# Side-chain preferences of a minibinder against urease subunit beta

The target was urease subunit beta from Corynebacterium.

Target sequence: MSSGFNAYITQPGEIVMNEGRATVTVSVANTGDRAIQVGSHYHFFEANAALEFDREAAYGRHLAIPSGLAIRFEPGDTREVELVDFGGARVLYGFSNLVDGPLDDEEIREQAMRRLEDFLKNSNSEDNVAQQRITPHEE

Starting binder sequence: GDDEDEAYFFKRVSEDEFVALIFSIWKDENGNLHIKILEANLYDSDFIELEDFSDYSQYYSFSEDELAEKFGALSDQEIVKKVLKAAVEEILAQ

Here is the predicted structure of the unmutated complex.
Amino acid sequence: MSSGFNAYITQPGEIVMNEGRATVTVSVANTGDRAIQVGSHYHFFEANAALEFDREAAYGRHLAIPSGLAIRFEPGDTREVELVDFGGARVLYGFSNLVDGPLDDEEIREQAMRRLEDFLKNSNSEDNVAQQRITPHEE
Amino acid sequence: GDDEDEAYFFKRVSEDEFVALIFSIWKDENGNLHIKILEANLYDSDFIELEDFSDYSQYYSFSEDELAEKFGALSDQEIVKKVLKAAVEEILAQ
């Protein structure tokens, strides 16, 4: 039997659930050779580059699972996950340092998309050992 | 609750450990920048909570003059980033 989640798309990046929370579903493939775990409030857009999914749809979103839990992606596995918009001030710092500011600022978002391109290129290098771990950029 | 102002920070602090902060950030009527750490937690690489630092209240406030003196021409985003990194260092030193 499938996961049992029901979702309806009403606006770009927003889906209404039975609980009244909007979610977006993305298909996530772990293309690396090691398991990757992502916590409930990790900015999914910035998750390990070995995870292949619609990154644009993940911008400003985290896993729609209970706070403090995580999802584990096994090597070679593909699974669907539900994402939900960050609430609050919608300001993120750290993670993979793709944002570092207000999510809804157009210049920040455009910069994040450019940083994403470089971030994904580096994951295709021979430094696969680091892909099991989320590594923020050093200043 | 009333978490409309909450912002999020996440940073690796060792090979297998990460710090997550929930914080508030605002400027008051006089242009003073405020950053208040609301929650701080340490996680391992499996996102299992190792420690809860919520007992360590941290609050930063900078006047416009202090911002100019301490940070010069840095953008607000760069200033916040420096303050949050310093906050993590202080939390872990306790």

All structures here, and all gains, losses and ties in binding, were estimated by computation rather than measured.

## The first strand and its surroundings

As far as predicted binding went, the binder swaps E15->Y, in a loop, and K81->R, in the second helix, were together neutral. Y15 gave up a salt bridge to target R133 and only grazed I134. R81 stayed paired with target D100, but lost lysine's contacts with Y93 and E139 and lay near the like-charged R115. New contacts elsewhere may have offset these losses, and the starting design remained the incumbent, the best so far.

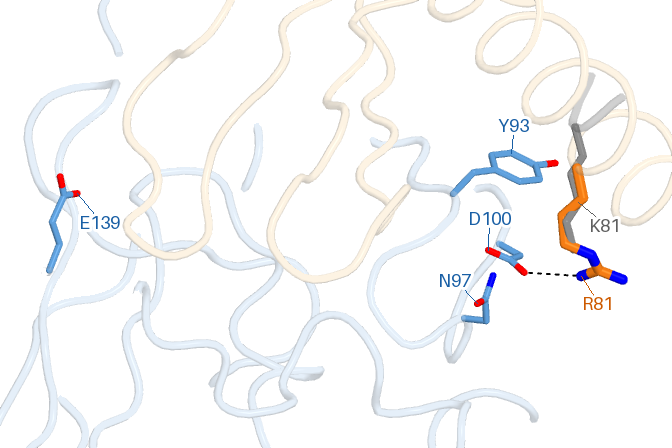
K81->R near target Y93, N97, D100 and E139, with the old side chain gray, the new one orange and target residues blue. These views use one predicted model apiece and draw its polar contacts as dashes; the text goes by what most predictions agree on, which may be fewer bonds.

If F10->W were made in the binder's first strand, binding would probably be improved. Like phenylalanine, tryptophan rested against target Y42 and F95 and hydrogen-bonded, backbone to backbone, with Y93 and F95. Its larger ring presumably covered this aromatic patch more fully. Although binder E15 lost its salt bridge to R133, the mutant became the incumbent.

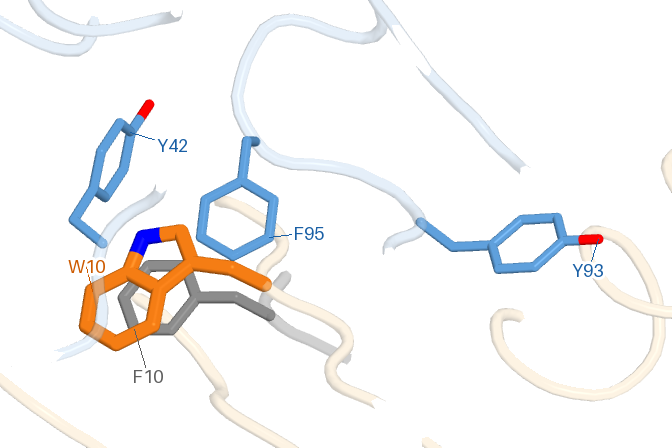
F10->W beside target Y42, Y93 and F95.

With Q77->D in the second helix, predicted binding stayed about level. Glutamine had leaned on target Y93; aspartate also hydrogen-bonded to it and touched D100, while the pose shifted and binder Y8 reached target F95. Bringing two acids together may have cancelled the benefit, and the swap was set aside.

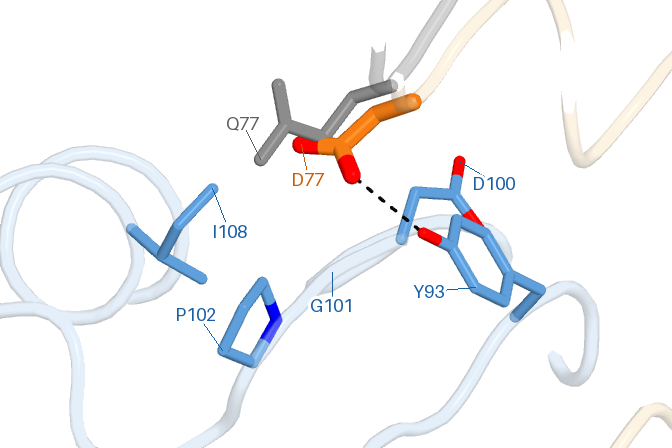
Q77->D among target Y93, D100, G101, P102 and I108.

Combining R12->D in the first strand, F47->L in a loop and L84->Q in the second helix was predicted to be severely detrimental. The mutant could not be placed reliably on the target. In the incumbent, R12 had touched target A130, F47 had covered Q37, V38, G39 and Y42, and L84 had met Y93. Removing a ring and making a hydrophobic contact polar were plausible causes, though neither was isolated.

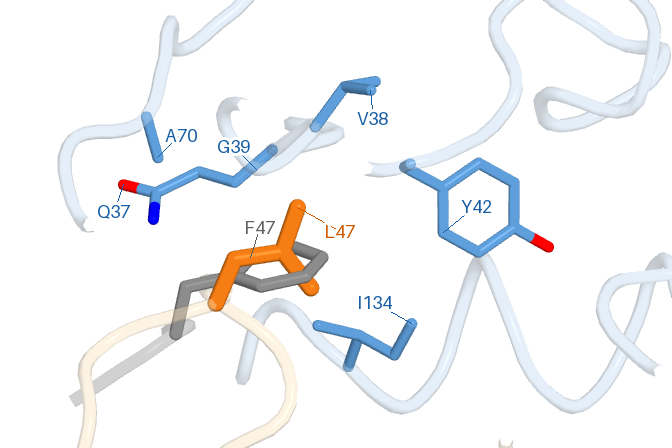
F47->L, laid onto the earlier pose, with target Q37, V38, G39, Y42, A70 and I134.

If the loop swaps D5->E and E15->D were made with D44->F in the third strand, binding would probably be compromised. The longer E5 settled against target A89, which D5 had only brushed. Position 15 traded a faint contact with target R133 for one with A130, and position 44 had no stable partner in either form. These contacts did not explain the decline, and the incumbent stood.

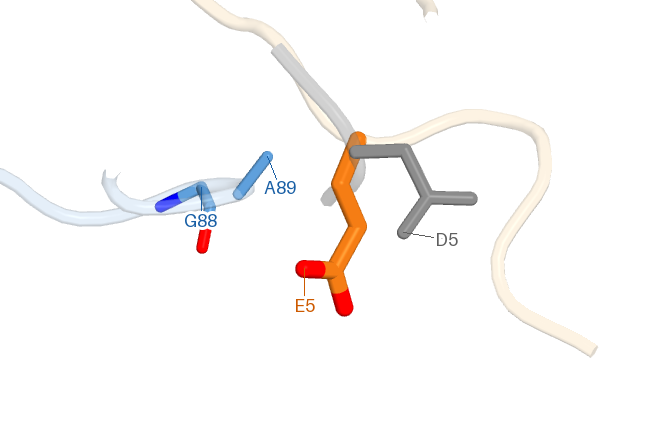
D5->E next to target G88 and A89.

## The surface around target G39 and H41

With A20->L in the binder's second strand and F47->H in the loop, predicted binding went up. Leucine reached target H41, with which alanine had made no lasting contact. Histidine lost the contact with target Q37 but kept V38, G39 and Y42, and added a hydrogen bond to the G39 backbone. The pose shifted, bringing binder Y8 against F95 and K81 into a hydrogen bond with N97. Both swaps joined W10 in the new incumbent.

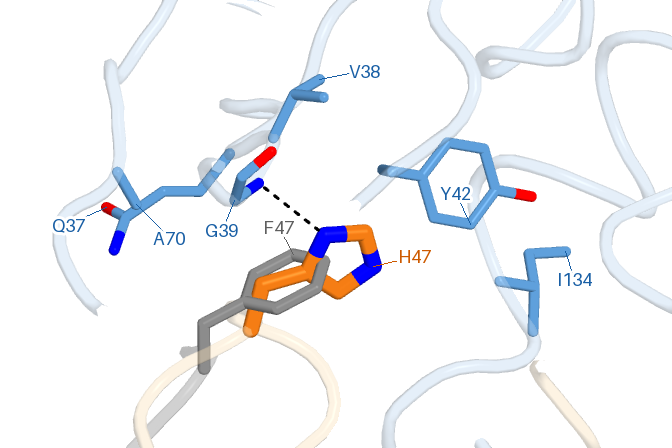
F47->H with target Q37, V38, G39, Y42, A70 and I134.

For modelled binding, F9->W in the first strand, Y43->Q in the third and H47->I in the loop were together highly detrimental. No trustworthy complex emerged. F9 had lain against target Y93 and G94, whereas Y43 had only skimmed H41. Isoleucine could supply neither the ring nor the side-chain hydrogen bond of H47, but crowding by W9 might also have contributed.

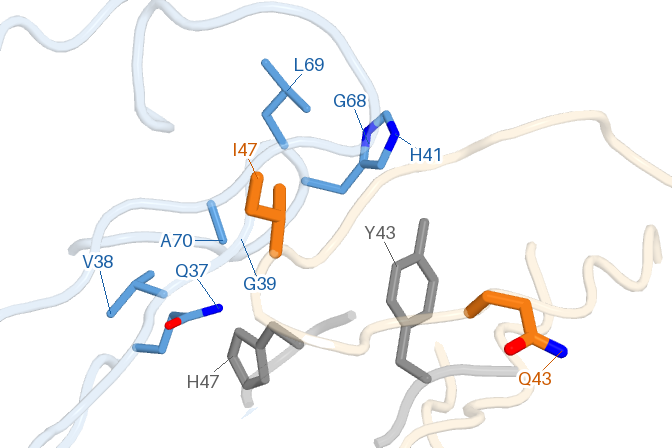
H47->I and Y43->Q, laid onto the earlier pose, near target Q37, V38, G39, H41, G68, L69 and A70.

If L20->H were made alone, binding would probably be greatly compromised. Histidine failed to hold leucine's contact with target H41, and binder Y8 parted from F95. This second-strand position appeared to suit a nonpolar side chain better than a polar ring, so L20 stayed.

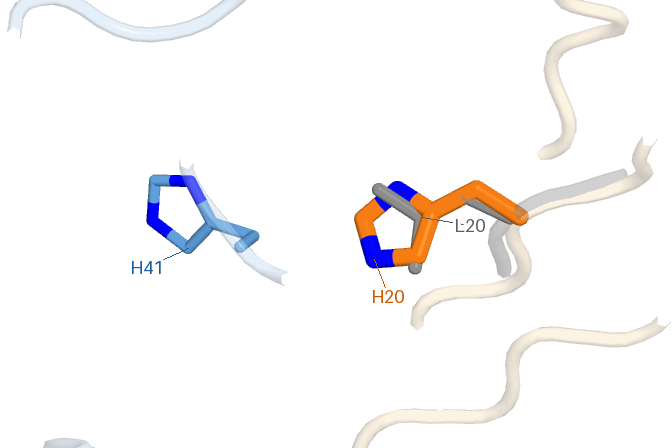
L20->H opposite target H41.

With the reversion H47->F, predicted binding went down. Phenylalanine regained target Q37 and still covered V38, G39 and Y42, but its ring could not hydrogen-bond to the G39 backbone. The comparison showed that H47 contributed in its own right, probably through that bond, and it was retained.

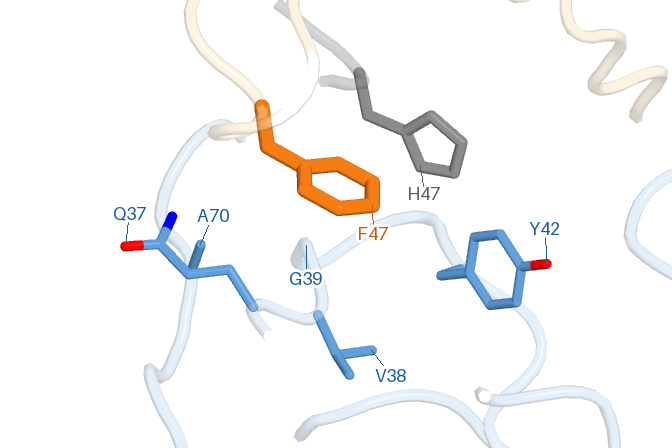
H47->F against target Q37, V38, G39, Y42 and A70.

## The flanks of the paired strand and the loop

As far as computed binding was concerned, F9->L in the first strand was neutral. Leucine kept target Y93 but not G94, and the contacts of binder Y8 with F95 and K81 with N97 lapsed. A smaller hydrophobic side chain seemed sufficient here, but the incumbent was unchanged.

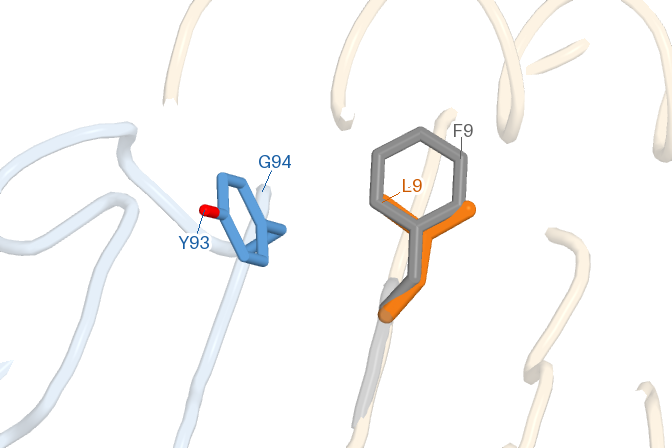
F9->L beside target Y93 and G94.

If the loop swap I48->D were made, binding would probably be weakened. Isoleucine had just reached target Q37, and aspartate found no steady partner. The neighbouring binder H47 exchanged its contact with target Y42 for one with A70, suggesting that I48 helped to position it. I48 was kept.

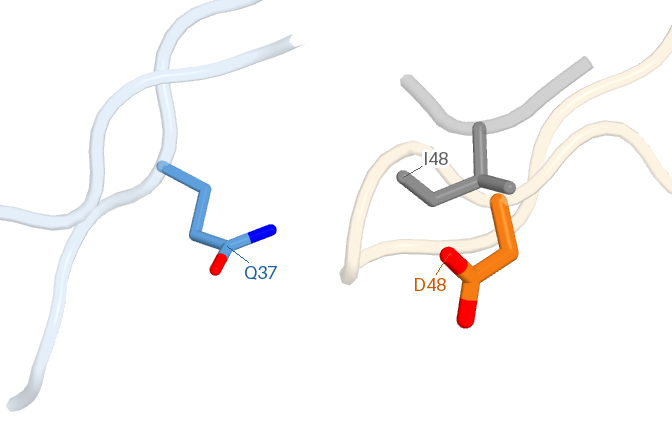
I48->D near target Q37.

With D5->N in the loop before the first strand, predicted binding stayed put. Both side chains merely brushed target G88 and A89, so the charge seemed to matter little at this edge. The swap was not adopted.

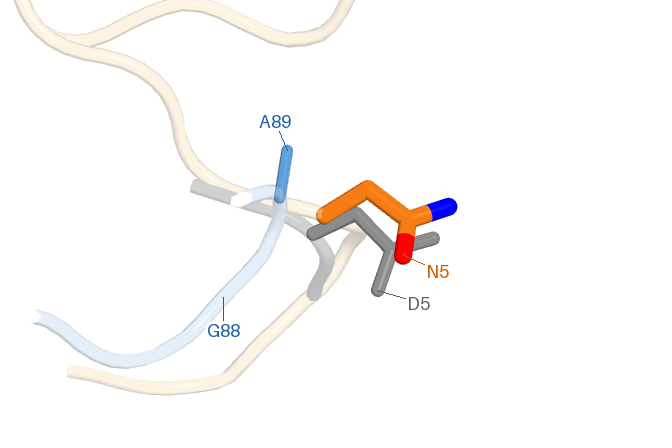
D5->N next to target G88 and A89.

## The contacts around target Y93

In the predictions, F9->D, F23->L and H47->S were together strongly detrimental. The mutant had no dependable docked position. F9 and the second-strand F23 had both pressed against target Y93, and H47 had held the G39 region. Placing a charge at a hydrophobic contact while shrinking the other side chains probably weakened both sites, though individual effects could not be separated.

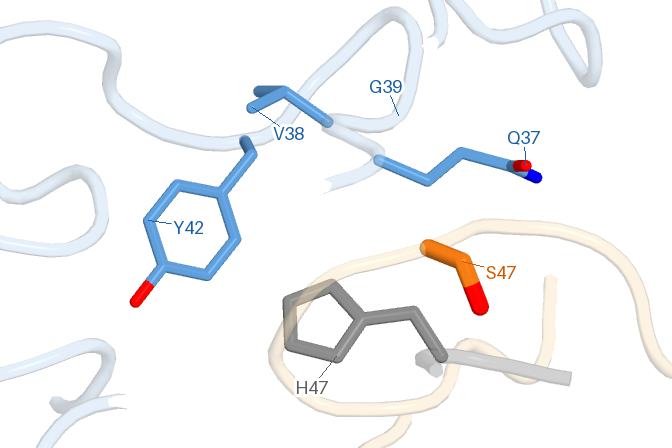
H47->S with target Q37, V38, G39 and Y42.

If E15->D, I48->D and K81->R were combined, binding would probably be badly compromised. D15 gained only a glancing contact with target R133, and D48 again lost Q37. R81 stayed against target Y93 but lacked lysine's hydrogen bond to N97 and salt bridge to D100. Binder L20 also left H41, and H47 left Y42. I48->D had been harmful alone and likely accounted for part of the fall.

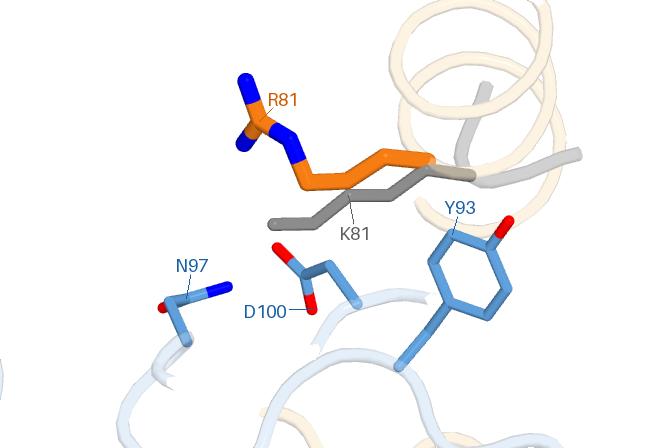
K81->R near target Y93, N97 and D100.

With D5->N, F9->L and Q77->D together, predicted binding rose. N5 remained peripheral, L9 kept target Y93 while giving up G94, and D77 added a hydrogen bond to Y93, this time without touching D100. Binder K81 lost its bond to N97. Each swap had been neutral alone, Q77->D on an earlier incumbent, so small benefits may have accumulated. All three were carried forward.

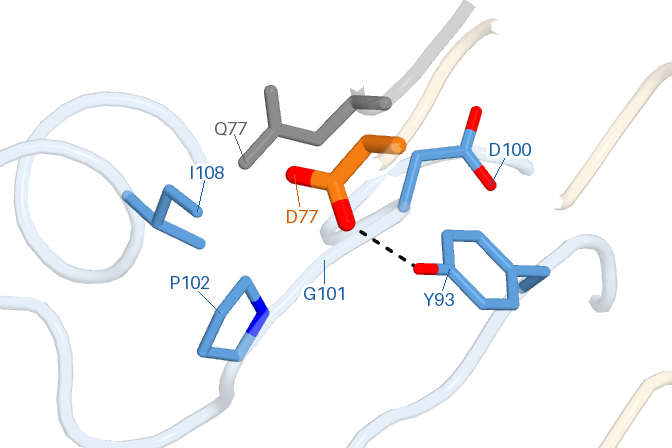
Q77->D with target Y93, D100, G101, P102 and I108.

As for predicted binding, F23->H and I25->E in the second strand, with D46->E in the loop, were very detrimental. No binding arrangement could be assigned with confidence. F23 had rested on target Y93, I25 had grazed A89, and D46 had lain against Q37, hydrogen-bonding to it through the binder's backbone. Making two hydrophobic strand residues polar may have disturbed the interface or the fold itself, and the incumbent stood.

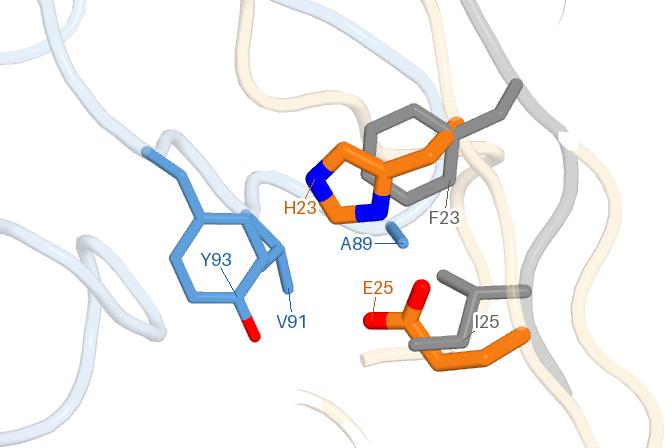
F23->H and I25->E, laid onto the earlier pose, near target A89, V91 and Y93.

## The interface as a whole

The best design carried D5->N, F9->L, F10->W, A20->L, F47->H and Q77->D. Its interface was modelled with confidence, and it was predicted to bind far better than the starting design.

Final binder sequence: GDDENEAYLWKRVSEDEFVLLIFSIWKDENGNLHIKILEANLYDSDHIELEDFSDYSQYYSFSEDELAEKFGALSDDEIVKKVLKAAVEEILAQ

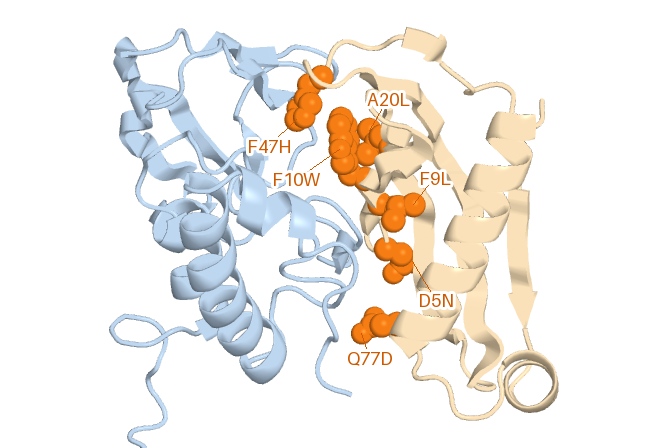
The final complex, with the target pale blue, the binder pale orange and side chains differing from the start as orange spheres.

The predictions favored a binder strand paired along the target's backbone, with E4 and E6 bonded to A89, Y8 to V91 and Y93, and W10 to Y93 and F95. Aromatic side chains suited this strand: Y8 against target F86, L92 and F95, and the larger W10 against Y42 and F95. Target Y93 was best surrounded by hydrophobic residues at binder positions 9, 23, 80 and 84, with D77 offering a hydrogen bond and K81 pairing with target D100. On the adjoining surface, leucine at 20 suited target H41, and histidine at 47 combined a ring with a hydrogen bond to the G39 backbone.

The predictions disfavored histidine at 20, phenylalanine in place of H47 and aspartate at 48. They also disfavored combinations that removed the ring at 47 or put polar residues into the hydrophobic cluster around target Y93, although no single swap within those mutants could be blamed.